# Side-chain changes in a nanobody against a Leptospira PIN domain protein

The target, a PIN domain protein from Leptospira: MKLLVSSDCFRDLMLGNSASRRSVSNAIESLTKKNHIFVLALPSLDTVLAKEPDPLTREIIWNQSKNLFLDFLTIRKEEISLAIRLSASKNLDWKEWLEIATASLADLDGILCTDPKWKEQNLVKILLAQEIDLDGVA

The starting nanobody (VHH): EVQLVESGGGLVQPGGSLTLSCAASGFTIQNDTMAWYRQAPGKKRELVAYISFLGFKNYMKSVKGRFTISRDNAKNSVYLQMNSLRAEDTAVYYCAAIGFEFNNRYWGQGTLVTVSS

This is the structural model for those sequences.
């Protein structure tokens, strides 16, 4: 599968505490072993880099990101227009609808995320990181 | 108590090889970016290499192709394989954790590498 990593999931991976980071990194490792491929929306990278003031840590985040992700998706007029139409449904917030629109227009197979609220729509398949890392060989 | 203990330094001829080791205790390195720094006499401490918690590596320009950083999470250890050593590689080498909130950045005395004829 080709999967969008949600902004919140990426933030947890790069800036989260030990438990949050481990949960996401285990899911990524498991999906990578099954030959799944990851992409990131470019605003998600910018948001994380903007929160990190240390230049060395920014370089580490970038080095990990350029090796982990096949591509960095831009937000165009088409993503905005689709997200506006989707956001008429009030079950999710703007940021989720924008990423759903981005994944849909890029013809992605799903979104990897951590919040179960993402399942309150059926346009794009949702994979929860905590459910994937249950591949239970200790 | 969090500790990083470096070992494997010594005197070596130009063109020679050494392997540095860093043993961590008081925490597990599994979710940390680990690094090697060095400090030559009269110079600022400089980053030599790092290996991220996802396993991605980076090197300073002057050591790329000669040095290899690696980690063994089961042994809670980080290594620096140094090949084709030059006089300018002479320094005290320090192991570090990066991007994790540690208040204790001194992990020992470092390990001295001397490259001379």
């Amino acid at each position: 599968m080709k999967l969008l990593v949600s902004s919140d999931c990426f933030r947890d991976l790069m800036l989260g505490n030990s438990a949050s980071r481990r949960s996401v990194s285990n899911a990524i490792e498991s999906l990578t072993k099954k030959n799944h491929i990851f992409v990131l929306a470019l605003p998600s990278l910018d948001t994380v880099l903007a929160k990190e003031p240390d230049p060395l840590t920014r370089e580490i985040i970038w080095n990990q990101s350029k090796n982990l992700f096949l591509d960095f998706l831009t937000i165009r007029k088409e993503e905005i227009s689709l997200a506006i139409r989707l956001s008429a449904s009030k079950n999710l917030d703007w940021k989720e609808w924008l990423e759903i629109a981005t994944a849909s227009l890029a013809d992605l197979d799903g979104i990897l995320c951590t919040d179960p609220k993402w399942k309150e729509q059926n346009l794009v398949k949702i994979l929860l990181a905590q459910e994937i890392d249950l591949d239970g060989v200790a | 108590e969090v500790q990083l203990v470096e070992s494997g330094g010594g005197l070596v001829q130009p063109g020679g090889s050494l392997t540095l080791s860093c043993a961590a205790s008081g925490f597990t390195i599994q979710n940390d970016t680990m690094a090697w720094y060095r400090q030559a006499p009269g110079k600022k401490r400089e980053l030599v290499a790092y290996i991220s918690f996802l396993g991605f590596k980076n090197y300073m320009k002057s050591v790329k192709g000669r040095f290899t950083i690696s980690r063994d999470n089961a042994k809670n250890s980080v290594y620096l394989q140094m090949n084709s050593l030059r006089a300018e590689d002479t320094a005290v080498y320090y192991c570090a954790a990066i991007g994790f909130e540690f208040n204790n950045r001194y992990w020992g005395q470092g390990t001295l590498v001397t490259v001379s004829s």

The site is mostly helical. One stretch of the target carries Leu13, Ser18, Arg21 and Arg22. Another sets hydrophobic Leu56 and Ile60 beside polar Glu59, Asn63, Gln64 and Asn67. At the start, the nanobody's CDR1 meets both arginines, CDR2 gathers around target Gln64, and all three CDRs touch target Ile60.

Numbering is sequential along each chain, with no antibody scheme, and residues below are the nanobody's unless marked as the target's. Every structure here is computed and every binding outcome inferred from those models, with nothing measured.

## Alanine in place of Thr33, phenylalanine in place of Tyr50

The Ala33/Phe50 variant is dropped, as it is predicted to bind far worse than the start. Both original residues rest against target Ile60. Each mutation removes a hydroxyl, and alanine also gives up a methyl group. The variant has no reliable placement on the target, so I cannot say which loss matters more.

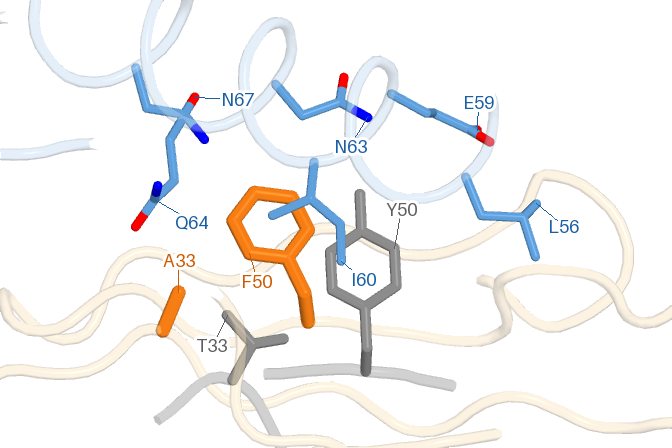
Ala33 and Phe50 near target Glu59, Ile60 and Asn63, with old side chains gray, new ones orange and target residues blue. These views use one predicted model apiece and draw its polar contacts as dashes; the text counts only contacts that most of the models share.

## Glutamate in place of Asn31, asparagine in place of Ser52

If these mutations are made, binding is expected to be far poorer, and the start remains the working design. Asn31 lies against target Arg22, its backbone hydrogen-bonded to target Arg21, while Ser52 bonds to target Gln64. Both replacements are longer and may not fit, though the modelled complex is too uncertain to show it.

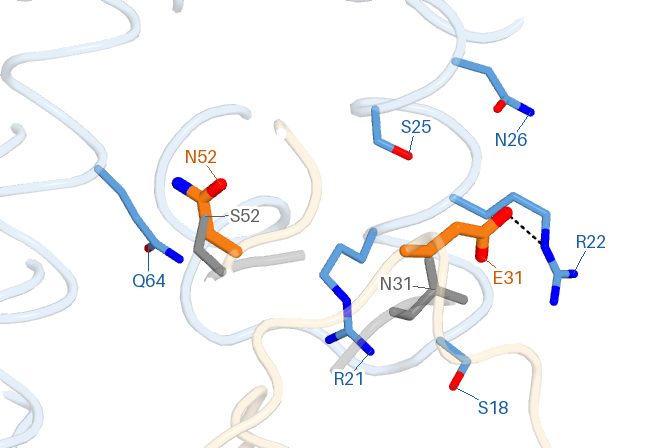
Glu31 and Asn52 with target Arg21, Arg22 and Gln64.

## Serine in place of Phe56, lysine in place of Asn58

Predicted affinity after this pair is reduced, and neither is kept. Phe56 covers target Gln64 and Asn67, whereas Asn58 only grazes target Glu59 and Asn63. I suspect the lost aromatic surface, but there is no dependable pose, and the lysine could also contribute.

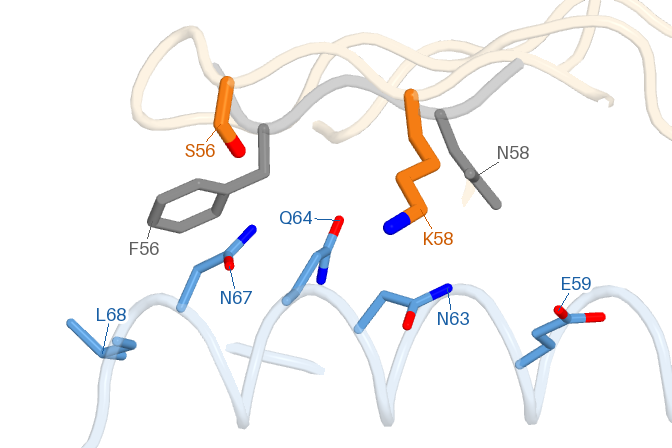
Ser56 and Lys58 with target Glu59, Asn63, Gln64 and Asn67.

## Tyrosine in place of Phe53, threonine in place of Lys57

The Tyr53/Thr57 variant is a keeper, predicted to bind better. Tyrosine preserves the phenylalanine's packing against target Leu13, Arg21 and Gln64, and adds hydrogen bonds to that leucine's backbone and to the glutamine. Where Lys57 hardly reaches target Asn63, Thr57 bonds to it through its own backbone. Adding polar contacts without giving up packing probably explains the gain, and both mutations enter the working design.

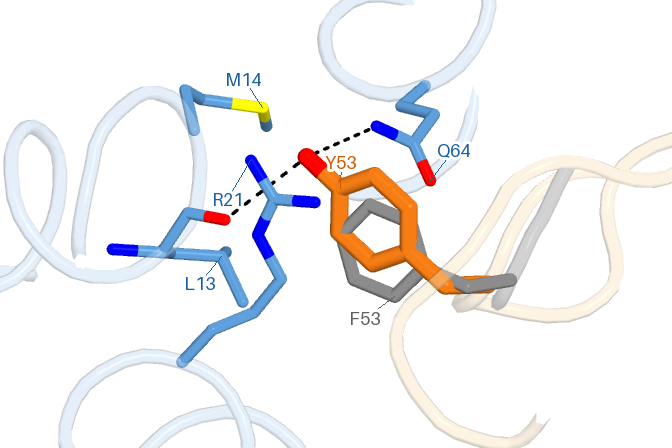
Tyrosine in place of Phe53, among target Leu13, Met14, Arg21 and Gln64.

## Histidine in place of Tyr53, proline in place of Phe56

With these mutations, modelled binding is far poorer, and the variant is discarded without a convincing pose. Histidine is probably too short to reproduce the tyrosine's bond to the backbone of target Leu13. Proline removes the aromatic ring lying over target Gln64 and Asn67, and may also distort CDR2.

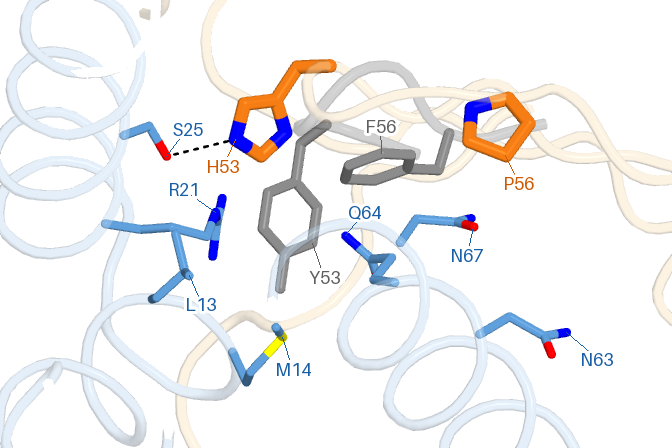
His53 and Pro56 with target Leu13, Arg21, Gln64 and Asn67.

## Phenylalanine in place of Tyr53, lysine in place of Asn104

Computed affinity after this pair is sharply reduced, so the working design stands. Returning to phenylalanine removes the hydroxyl from a residue that bonds to target Leu13 and Gln64. Asn104 has no consistent target contact, which points toward position 53, but with no trustworthy complex I cannot exclude an effect of lysine on CDR3.

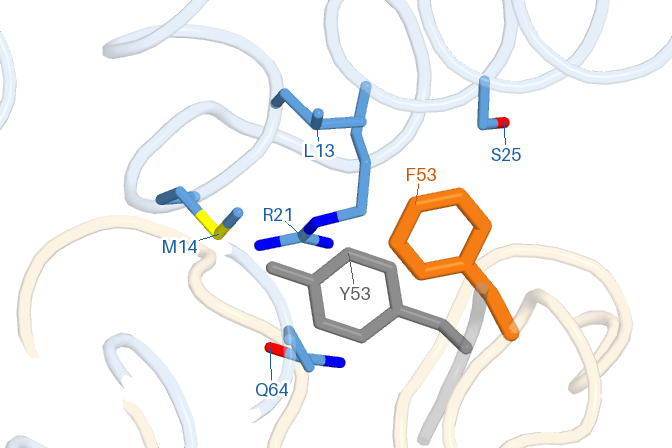
Phenylalanine in place of Tyr53, near target Leu13, Arg21 and Gln64.

## Arginine in place of Tyr50, leucine in place of Phe100

The Arg50/Leu100 variant is dropped, with far worse predicted binding and no settled pose. In the working design, Tyr50 lies against target Glu59 and Ile60 and hydrogen-bonds to target Glu59 and Asn63, while Phe100 leans on target Arg21. Arginine could in principle pair with the glutamate, but its flexible chain may be a poor substitute for a rigid ring with a polar tip.

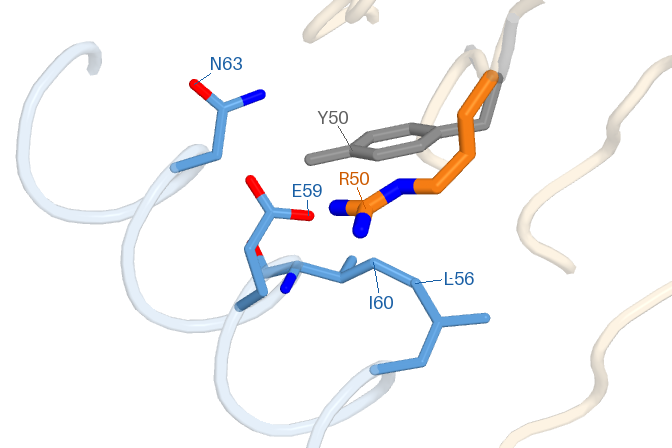
Arginine in place of Tyr50, overlaid on the earlier design's pose beside target Leu56, Glu59, Ile60 and Asn63.

## Tyrosine in place of Asn58, methionine in place of Ile98

If both are made, binding is expected to be far poorer, so neither is carried forward. Asn58 hydrogen-bonds to target Glu59 in the working design, and Ile98 touches target Ile60. A bulky ring could disrupt the first contact and a flexible chain loosen the second, but the prediction is too uncertain to tell.

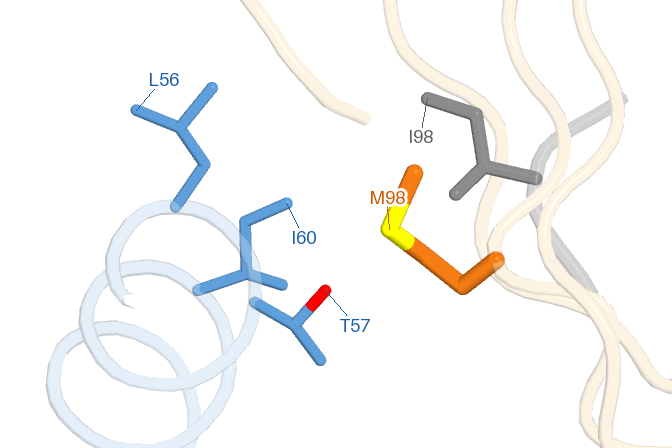
Methionine in place of Ile98, near target Leu56 and Ile60.

## Serine in place of Tyr50, leucine in place of Phe56

Predicted affinity after these mutations is greatly reduced, and they are set aside. Serine is unlikely to span the tyrosine's reach to target Glu59, Ile60 and Asn63, and leucine offers target Gln64 and Asn67 no flat face. Losing two rings at once plausibly explains why the variant finds no clear binding position.

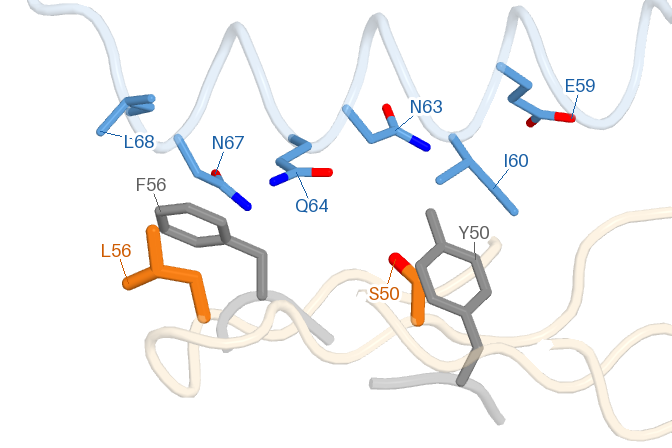
Ser50 and Leu56 of the nanobody with target Glu59, Ile60, Gln64 and Asn67.

## Aspartate in place of Asn31, threonine in place of Phe100

The Asp31/Thr100 variant is predicted to bind better and becomes the working design. Asp31 retains the backbone bond to target Arg21, shifts its packing from that arginine to target Ser18, and forms a salt bridge with target Arg22. Thr100 still touches target Arg21, so that contact needs no aromatic ring. Tyr50 also picks up target Leu56. The charge pairing may help, but its share cannot be separated from the rest.

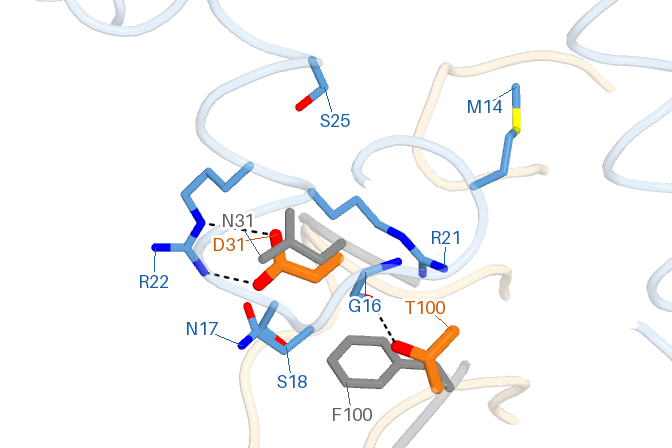
Asp31 and Thr100 with target Ser18, Arg21 and Arg22.

## Histidine in place of Thr33, isoleucine in place of Ser52

With this pair, computed binding is far poorer, and the variant is rejected. Thr33 sits against target Ile60, and Ser52 bonds to target Gln64. Both replacements are bulkier, and isoleucine's side chain cannot hydrogen-bond. Crowding is a reasonable guess, though there is no reliable structure to check it against.

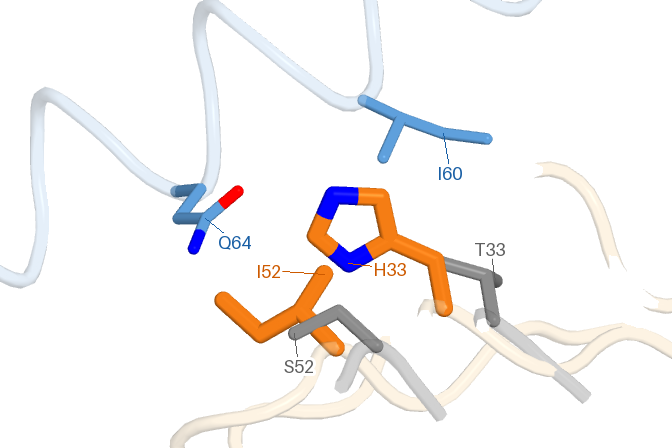
His33 and Ile52 with target Ile60 and Gln64.

## Aspartate in place of Gln30, leucine in place of Ile98

Modelled affinity after these mutations is reduced, so Gln30 and Ile98 stay. Gln30 lies along target Arg22, which the shorter aspartate scarcely reaches despite its complementary charge. Leu98 keeps the isoleucine's contact with target Leu56, but Tyr50 loses its own. A new hydrogen bond from Asp31 to target Ser18 apparently does not make up for the lost packing.

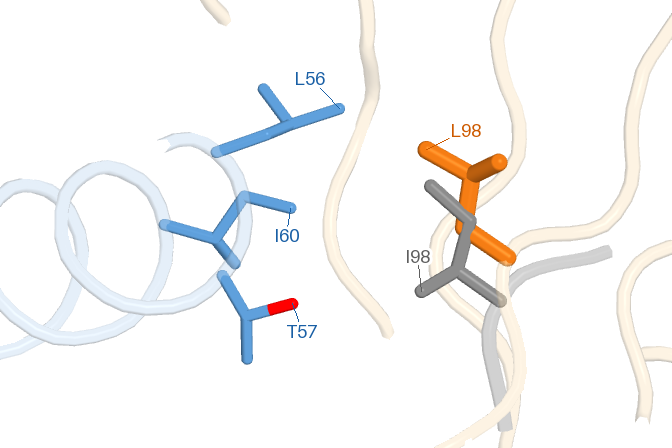
Leucine in place of Ile98, beside target Leu56 and Ile60.

## Isoleucine in place of Asp31, proline in place of Thr100

The Ile31/Pro100 variant is kept as the working design, with better predicted binding. Ile31 gives up the salt bridge but packs against target Ser18, Arg21 and Arg22, with its backbone bond intact. Pro100 extends the threonine's contact with target Arg21 to target Asn17 and Ser18. Gln30 gains hydrogen bonds to target Arg22 and Asn26, while Ile98 loses target Leu56.

Arginine has a hydrocarbon stem as well as a charged tip, and my reading is that a close fit to this patch can be worth more than pairing its charge.

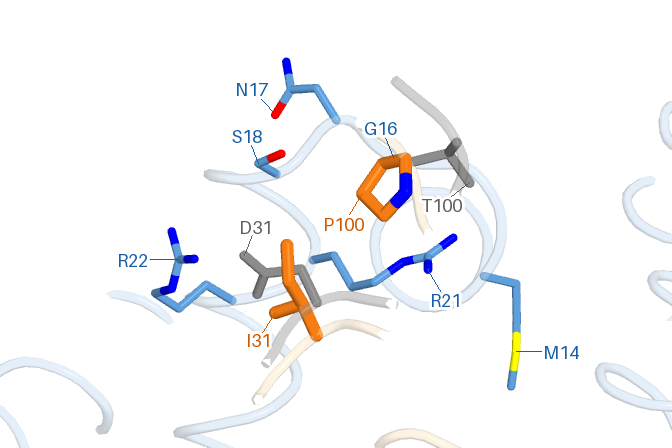
Ile31 and Pro100 with target Asn17, Ser18, Arg21 and Arg22.

## Isoleucine in place of Thr33, lysine in place of Arg105

If these are made, binding is expected to be far poorer, and both are dropped. Ile33 still meets target Ile60, and Lys105 loses only the arginine's glancing contacts with target Asp54 and Leu56. The larger change is at Tyr50, which loses its packing on target Glu59 and its bonds to target Glu59 and Asn63. The bigger residue at 33 may be nudging that ring aside.

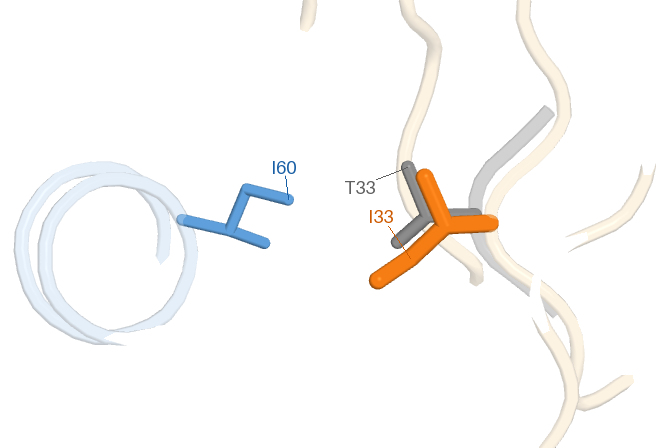
Isoleucine in place of Thr33, beside target Ile60.

## Glycine in place of Tyr53, glutamine in place of Phe56

Predicted affinity after this pair falls steeply, leaving the working design unchanged. Glycine deletes the side chain bridging target Leu13, Arg21 and Gln64. Glutamine replaces a ring that now covers target Gln64, Asn67 and Leu68. No credible complex emerges, probably because CDR2 loses so much contact surface.

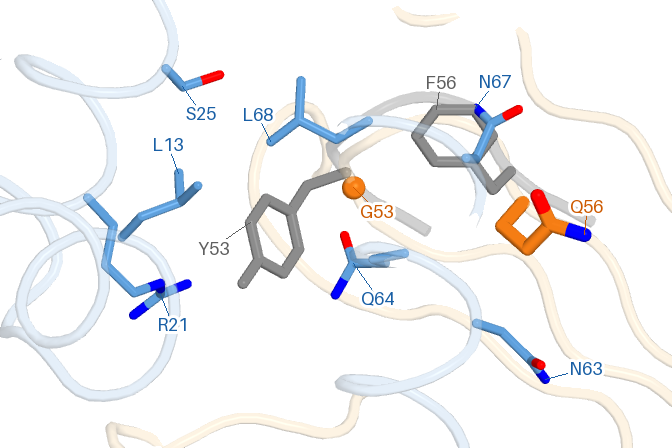
Gly53 and Gln56 with target Leu13, Arg21, Gln64, Asn67 and Leu68.

## Isoleucine in place of Leu54, tyrosine in place of Pro100

The Ile54/Tyr100 variant is dropped, as it is predicted to bind far worse. Leu54 touches target Leu13 and Gln64 and bonds to the latter through its backbone, while Pro100 fits against target Asn17, Ser18 and Arg21. Branching nearer the backbone at 54 or a large ring at 100 could spoil those fits, but the uncertain pose leaves this open.

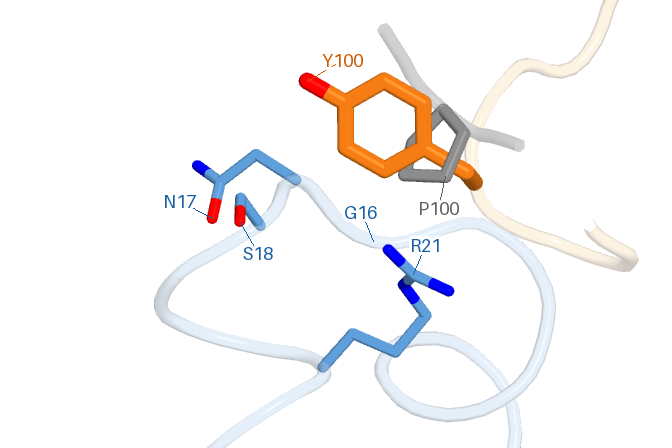
Tyrosine in place of Pro100, near target Gly16, Asn17, Ser18 and Arg21.

## What this target wants from a binder

The best design carries Ile31, Tyr53, Thr57 and Pro100. It is predicted to bind far better than the start, with a confidently modelled interface.

Its sequence: EVQLVESGGGLVQPGGSLTLSCAASGFTIQIDTMAWYRQAPGKKRELVAYISYLGFTNYMKSVKGRFTISRDNAKNSVYLQMNSLRAEDTAVYYCAAIGPEFNNRYWGQGTLVTVSS

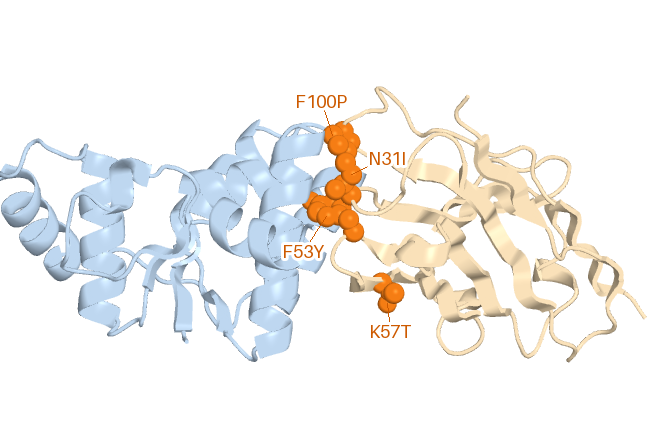
The whole final complex, with the target pale blue, the nanobody pale orange and side chains that differ from the start as orange spheres.

Because mutations come in pairs, preferences at single positions are inferences. The predictions favor an interface carried by three CDR2 rings: Tyr50 bonding to target Glu59 and Asn63, Tyr53 bonding to target Leu13 and Gln64, and Phe56 covering target Gln64, Asn67 and Leu68. Around them, small polar Ser52 and aliphatic Leu54 hold target Gln64, the Thr57 backbone meets target Asn63, and Asn58 bonds to target Glu59.

Near the target's arginines, the models favor close packing from Ile31 and compact Pro100, with Gln30 long enough to hydrogen-bond. An acidic side chain is not required there. Beside target Ile60, they favor keeping Thr33 small and leaving Ile98 as it is.

The predictions argue against removing the CDR2 rings or their hydroxyls, enlarging positions 33 or 52, and choosing a residue for complementary charge at the expense of fit.